# Reading a minibinder interface on a flavin reductase-like protein

The target is a flavin reductase-like domain-containing protein from Pseudomonadota. Its binding site spans an N-terminal helix, several strands and neighboring loops.

Target sequence: MKKEWIEKKDFFEALSQTVATVSVVTTDGKFGRGGLTVTSMCSVSAEPPSILVCINKGSSVCDMIRRNRVMCVNILREDQANISDIFSRKLNDDSEDPFKAGEWVTANTGAPLLVNALISLDCHIQSELNHGTHFILIGNIEHSKLNQLGWPLVYRARGYEASVGLGSFS

Starting binder, 70 residues: SEEYQELYDQMIDMAGAVLDEYDGKSAEEIGDALLEAFEAFAKEKGVSEENERNLAEILYAIIFLIFQNQ

The two are predicted to dock like this:
């Protein structure tokens, strides 16, 4: 029985050096429509095709996703920072609908897909894991849409995250 | 397959139990615990090489997110 995995030390070091792509995770259903910007996600091509996201429990969107049992992971392009900003802040105005930014459609699950995102992954929630202040949600990908070729929006200010004002990505 | 799905569900249950037990520990401690538990799980269930590879990809994704959010 021969293991082909790299040494644990090298694996953990590689993880600390990755850049995070920016996504807006959305849901709609009986328990409401919502979305939030996330940077903690990982796709897996194993059976079944899956994407994992890490969602802060403090966000009301977290409960919406978990109760609706559907989410779309909308991986943003580098020119969509305005969308990222809108979905990373709390609404201060009752008339302000974050979904007014961008154009949204639905596919299989009813979760909103951003028309011009780099990639949209429409998912049913298969599993969830409780980890500290976050849930890890594992979604089975029901529909994927590559909207336009381009470069992903990335988050690189990890060493100065608190000073850059991107703390809403937690 | 039905066999894979059952193993997947069992692995997710195992991962959840580890996360509950190691709540508040470092990402490295949690990652170590998850890898140890997975190795024992795969051995106990006699998991095929293909199923072990596919399940390990999910487990490594879980560990990745734990490190990313520490």
């Amino acid at each position: 029985m021969k293991k082909e995995w790299i040494e644990k030390k090298d694996f953990f070091e590689a993880l600390s050096q990755t850049v995070a792509t920016v996504s807006v995770v959305t849901t709609d259903g009986k328990f409401g429509r919502g979305g939030l910007t996330v940077t903690s996600m990982c796709s897996v091509s194993a059976e079944p095709p899956s994407i994992l996201v890490c969602i802060n429990k403090g966000s009301s969107v977290c409960d919406m996703i978990r109760r609706n049992r559907v989410m779309c992971v909308n991986i943003l392009r580098e020119d969509q920072a305005n969308i990222s900003d809108i979905f990373s802040r709390k609404l201060n105005d009752d008339s302000e609908d974050p979904f007014k930014a961008g154009e949204w459609v639905t596919a299989n699950t009813g979760a909103p897909l951003l028309v011009n995102a780099l990639i949209s992954l429409d998912c049913h929630i298969q599993s969830e894991l409780n980890h500290g202040t976050h849930f890890i949600l594992i979604g089975n990908i029901e529909h994927s849409k590559l909207n336009q070729l381009g470069w992903p929006l990335v988050y690189r200010a990890r060493g100065y995250e608190a000073s850059v004002g991107l703390g809403s990505f937690s | 397959s039905e066999e894979y799905q059952e193993l997947y569900d069992q692995m997710i249950d195992m991962a959840g139990a580890v996360l509950d037990e190691y709540d508040g520990k470092s990402a490295e401690e949690i990652g170590d615990a998850l890898l140890e538990a997975f190795e024992a799980f795969a051995k106990e269930k006699g998991v095929s090489e293909e199923n072990e590879r596919n399940l390990a990809e999910i487990l490594y994704a879980i560990i990745f997110l734990i490190f990313q959010n520490q």

All structures here are models, and every gain, loss or tie is calculated, not measured. Each mutant is made from and compared with the working design, the best so far. Residues belong to the binder unless marked as the target's.

## G16V/E52V

Q: G16 in helix 1 grazes target L129, and E52 in helix 3 has no stable contact. What happens when both become valine?

A: Predicted binding weakens sharply, and no reliable pose emerges. Valine may crowd the space glycine leaves, but either substitution could be responsible.

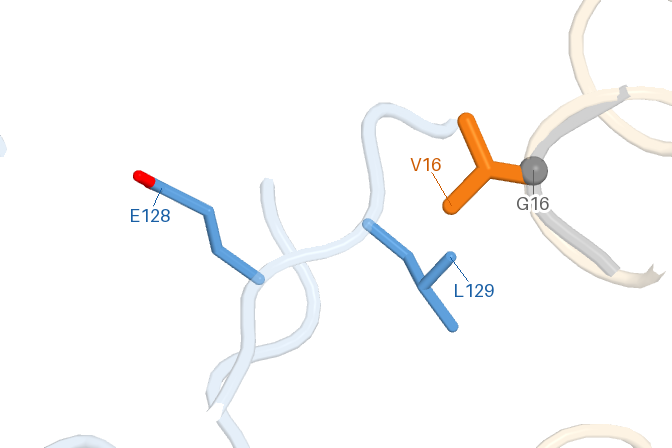
G16V overlaid on the earlier pose near target E128 and L129, with the old side chain gray, the new orange and target residues blue. Only one of the repeated predictions is pictured each time, with dashes for its possible hydrogen bonds; only those that persist from model to model count as bonds in the text.

## E28D

Q: E28 in helix 2 rests against target F12. What does shortening it to aspartate do?

A: The score is essentially unchanged, so the working design stays. D28 meets target K8 instead, and nearby contacts reshuffle, suggesting that the original contact matters little.

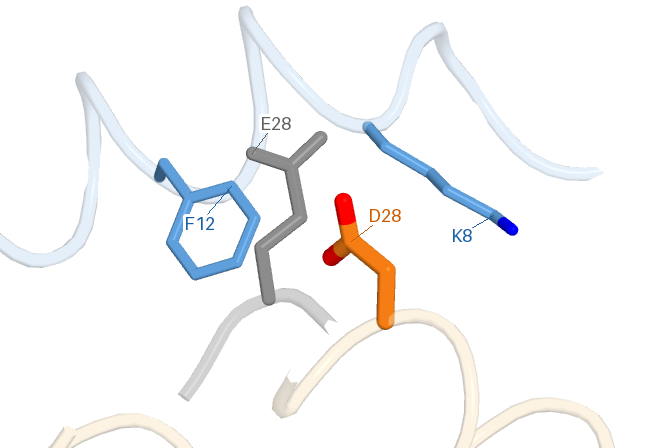
E28D with target K8 and F12.

## L35Q

Q: L35 in helix 2 lies against target K8 and F12. How does polar glutamine compare?

A: It is predicted to strengthen binding and enters the working design. Q35 holds no steady contact, and E28, D32 and Y60 each lose one. These losses don't explain the gain, though glutamine may suit a partly exposed position.

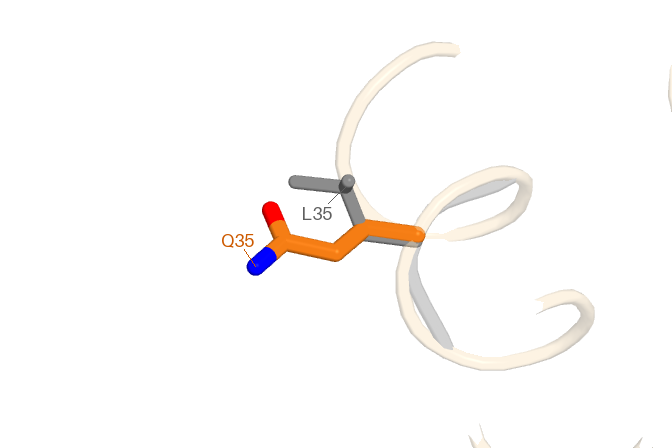
L35Q, with the old binder overlaid on the new pose and no target residue near enough to draw.

## E28D/I58W

Q: E28 now lacks a stable contact, while I58 in helix 3 brushes target V44, L52 and I138. What follows from aspartate at 28 and tryptophan at 58?

A: The mutant is far inferior by the score and cannot be placed confidently. Since E28D was neutral earlier, the likelier cause is tryptophan's bulk against this hydrophobic patch.

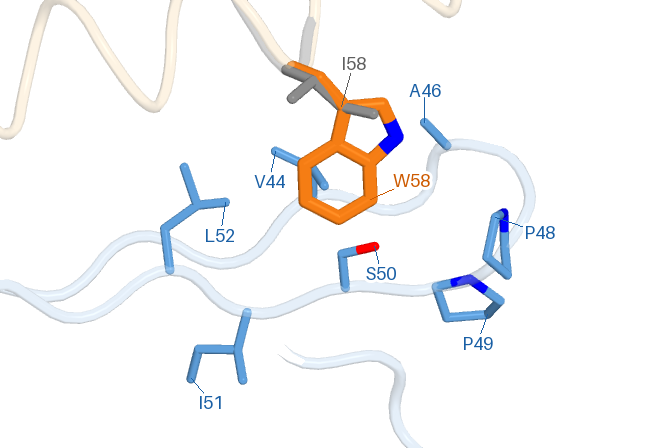
I58W overlaid on the earlier pose near target V44, A46 and L52.

## L65F

Q: L65 in helix 3 nestles among target S40, M41, C42, L52 and I136. How does phenylalanine fare there?

A: It is predicted to weaken binding greatly, leaving no dependable pose. The rigid ring probably doesn't fit where leucine does.

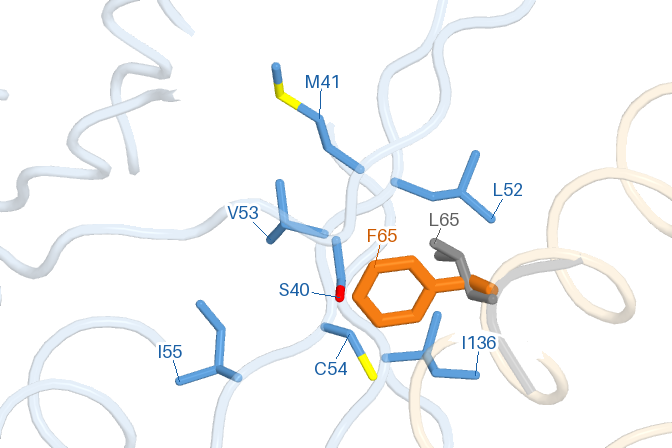
L65F overlaid on the earlier pose near target S40, M41, L52 and I136.

## I12M/N69Y

Q: I12 in helix 1 touches target S127, while N69 in helix 3 hydrogen-bonds to target S40 and contacts target C54. What if they become methionine and tyrosine?

A: The mutant is much inferior by the score, with its placement uncertain. Tyrosine may be too large to preserve asparagine's hydrogen bond, but methionine could also contribute.

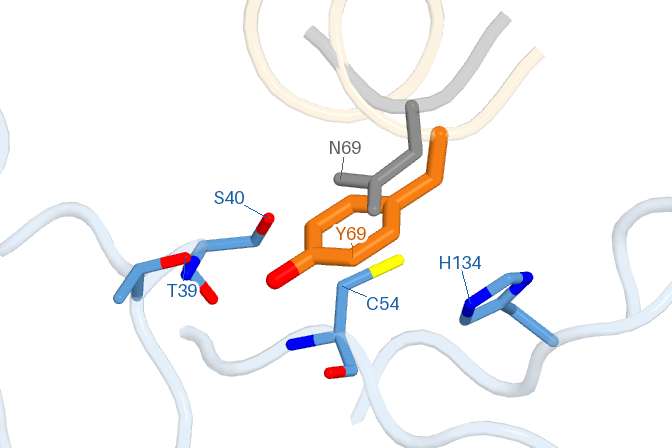
N69Y overlaid on the earlier pose near target T39, S40, C54 and H134.

## Y8R

Q: Y8 in helix 1 leans on target Q126 and hydrogen-bonds to target S127. What does arginine do here?

A: Predicted binding weakens drastically, and no credible pose remains. Arginine can donate hydrogen bonds, but its flexible, charged chain probably cannot reproduce tyrosine's flat packing surface and hydroxyl placement.

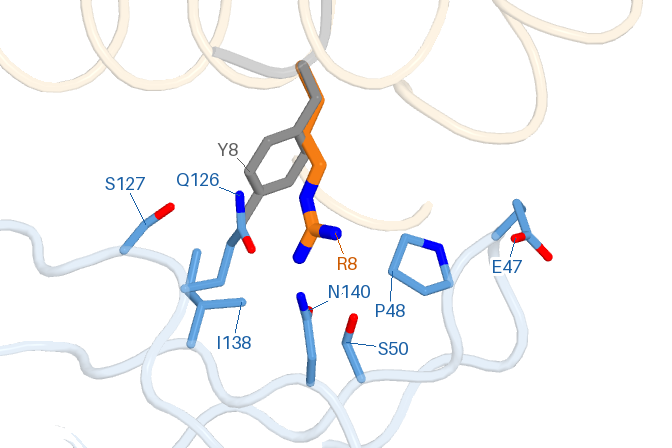
Y8R overlaid on the earlier pose near target Q126 and S127.

## L65A/Q68D

Q: L65 sits against the target strands, and its helix 3 neighbor Q68 touches and hydrogen-bonds to target S40. What comes of alanine at 65 and aspartate at 68?

A: The pair is predicted to weaken binding. The binder shifts: A65 keeps only target I136, D68 skims target T39 and S40, and N54 and A61 lose contacts. Both shorter side chains probably fall short of their partners, though their effects can't be separated.

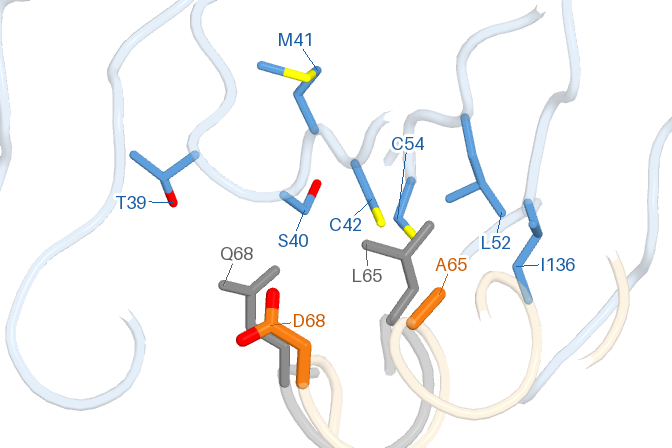
L65A/Q68D with target residues including S40, C42, L52 and I136.

## A15V/I58L

Q: A15 in helix 1 contacts target L129, and I58 only brushes target V44, L52 and I138. How do valine at 15 and leucine at 58 perform?

A: This mutant is superior by the score and becomes the working design. V15 keeps target L129, and L58 settles against target L52. E57 gains contact with target V44 and hydrogen bonds to target S45, including its backbone, while L65 loses target I136. A closer hydrophobic fit is plausible, with the credit undivided between the two substitutions.

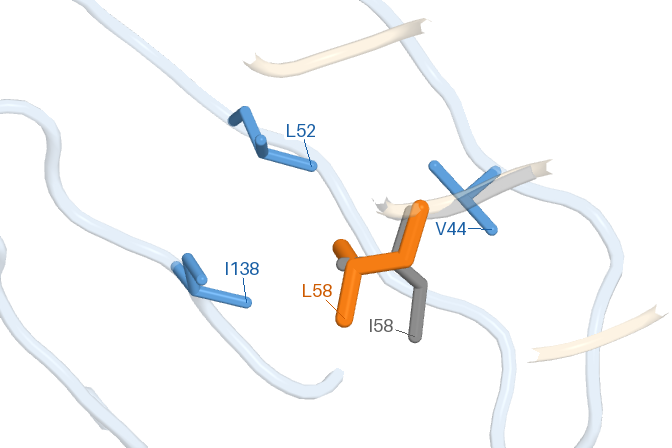
I58L near target V44, L52 and I138, with the old binder overlaid on the new pose.

## Y4L

Q: Y4 in helix 1 now makes only glancing contact with target E47. What is the effect of leucine?

A: The substitution is predicted to weaken binding severely. L4 still grazes target E47, but the pose moves, separating Y8 from target Q126 and S127, and E57 from target V44. Tyrosine may help position the helix, a role its own sparse contacts don't reveal.

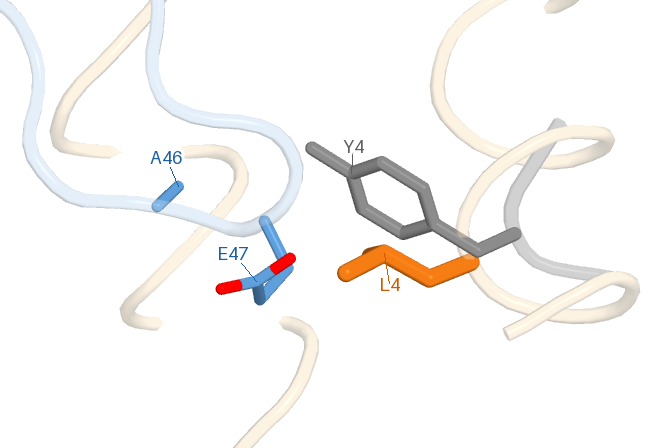
Y4L with target A46 and E47.

## I66T

Q: I66 in helix 3 rests on target H131. How does threonine compare?

A: It is far inferior by the score and yields no trustworthy pose. Threonine is smaller and more polar, so it probably offers the histidine ring too little hydrophobic surface.

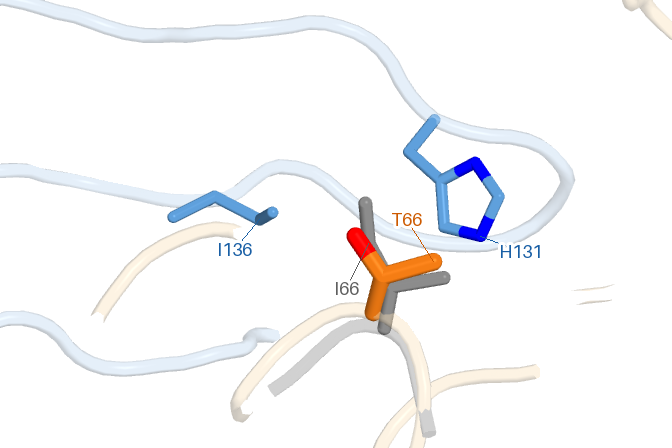
I66T overlaid on the earlier pose near target H131 and I136.

## R53F/L65F

Q: R53 in helix 3 has no lasting contact, while L65 touches target S40, M41, C42 and L52. What happens with phenylalanine at both?

A: Predicted binding weakens steeply, and the pose is unresolved. L65F did this alone earlier, so it probably suffices here, leaving the effect of R53F unknown.

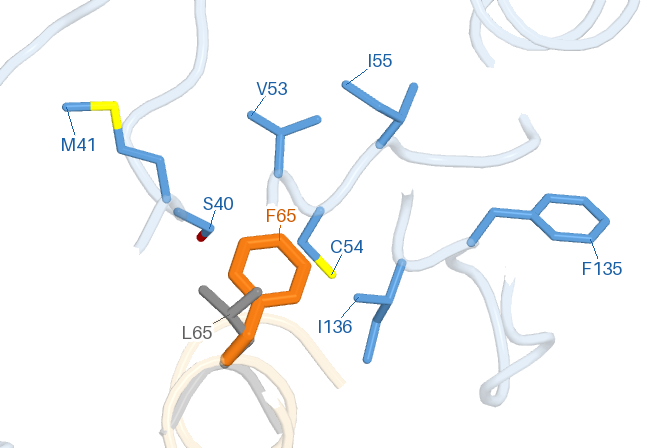
L65F overlaid on the earlier pose near target S40, M41, C54 and I136.

## V15A/Q35I

Q: V15 contacts target L129, and Q35 lightly touches target W5 and K8. What do alanine at 15 and isoleucine at 35 bring?

A: The result is inferior by the score. A15 still reaches target L129, I35 meets target K8 and F12 as leucine once did, and L65 adds target V53. Either a smaller residue at 15 or renewed hydrophobicity at 35 could explain the decline.

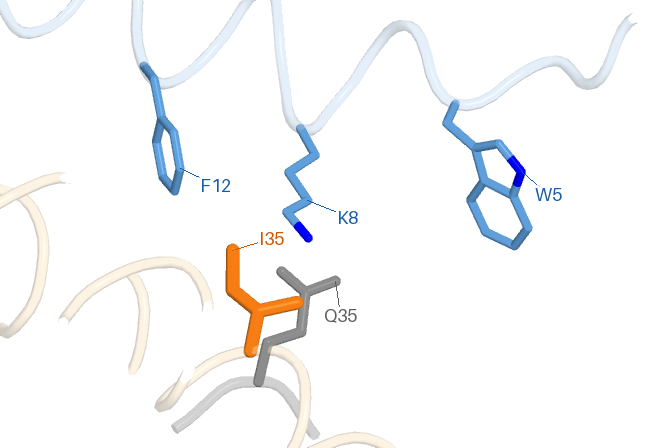
Q35I with target W5, K8 and F12.

## D32V

Q: D32 in helix 2 forms a salt bridge with target K8. What changes with uncharged valine?

A: Predicted binding holds about level, and the working design keeps D32. V32 lies against target K8, and E57 gains a hydrogen bond to the backbone of target A46. The salt bridge may contribute little, or these contacts may offset its loss.

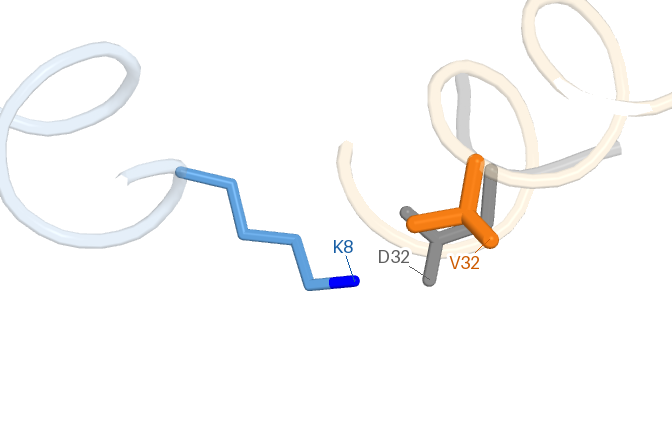
D32V with target K8.

## G31A/F67Y

Q: G31 in helix 2 has no consistent contact, and F67 in helix 3 touches target F12. How do alanine at 31 and tyrosine at 67 fare?

A: Together they are predicted to strengthen binding, and both join the working design. A31 meets target W5, and Y67 lies along target K9 and E13. E28 forms a salt bridge with target K9, while D32 trades its bridge to target K8 for a hydrogen bond to target W5. Alanine may steady the helix and tyrosine may suit its charged neighbors, but neither is tested alone.

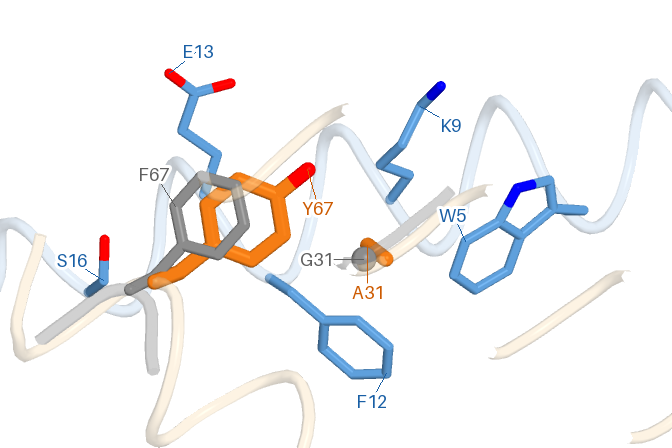
G31A/F67Y with target W5, K9, F12, E13 and S16.

## V15L/N69A

Q: V15 rests on target L129, while N69 hydrogen-bonds to target S40 and touches target C54. What results from leucine at 15 and alanine at 69?

A: The pair is predicted to weaken binding. L15 only skims target L129, and A69 loses the hydrogen bond and scarcely reaches target C54. Either loosened contact could account for this.

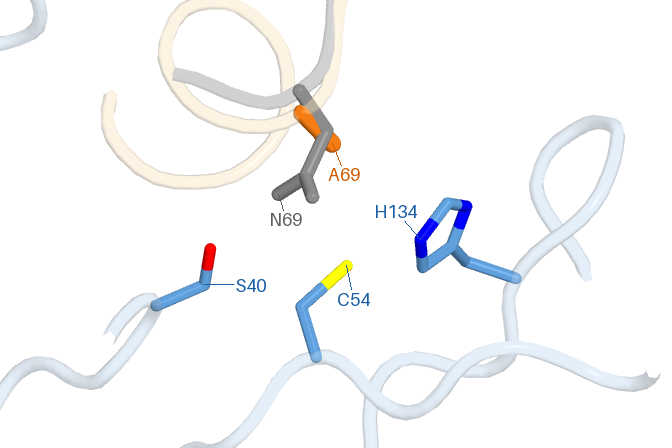
N69A with target S40, C54 and H134.

## The resulting design

The best design carries A15V/G31A/L35Q/I58L/F67Y. It is far superior to the start by the score, with a confidently modelled interface.

Final sequence: SEEYQELYDQMIDMVGAVLDEYDGKSAEEIADALQEAFEAFAKEKGVSEENERNLAELLYAIIFLIYQNQ

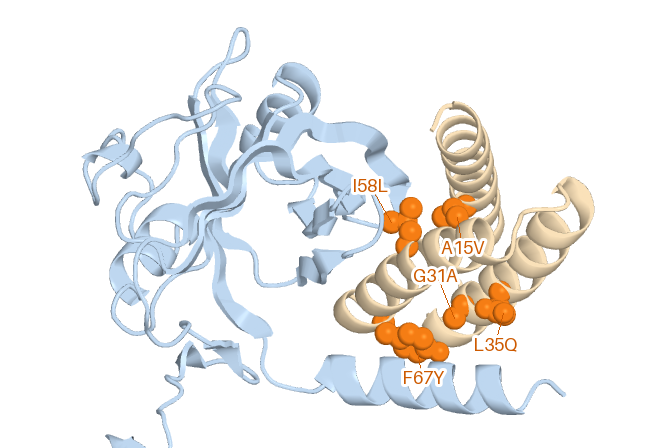
The final complex, with the target pale blue, the binder pale orange and side chains that differ from the start as orange spheres.

## What this target wants

The predictions favor a helix 3 with closely fitted hydrophobic side chains: L58 against target L52, L65 against target S40, M41, C42 and L52, and I66 against target H131. A61 and F64 extend this surface but go untested. At its end, polar Q68 and N69 hydrogen-bond to target S40, although their importance is inferred only from double mutants.

In helix 1, the models favor tyrosine at 4 and at 8, the latter engaging target Q126 and S127, and probably valine at 15 against target L129. Facing the target's N-terminal helix, they prefer glutamine to leucine at 35, and the pairing of A31 with Y67. Positions 28 and 32 appear more tolerant.

The clearest substitutions to avoid, by prediction, are Y4L, Y8R, L65F and I66T. Paired substitutions also caution against valine at 16, tryptophan at 58, shortening 65 and 68, and replacing N69.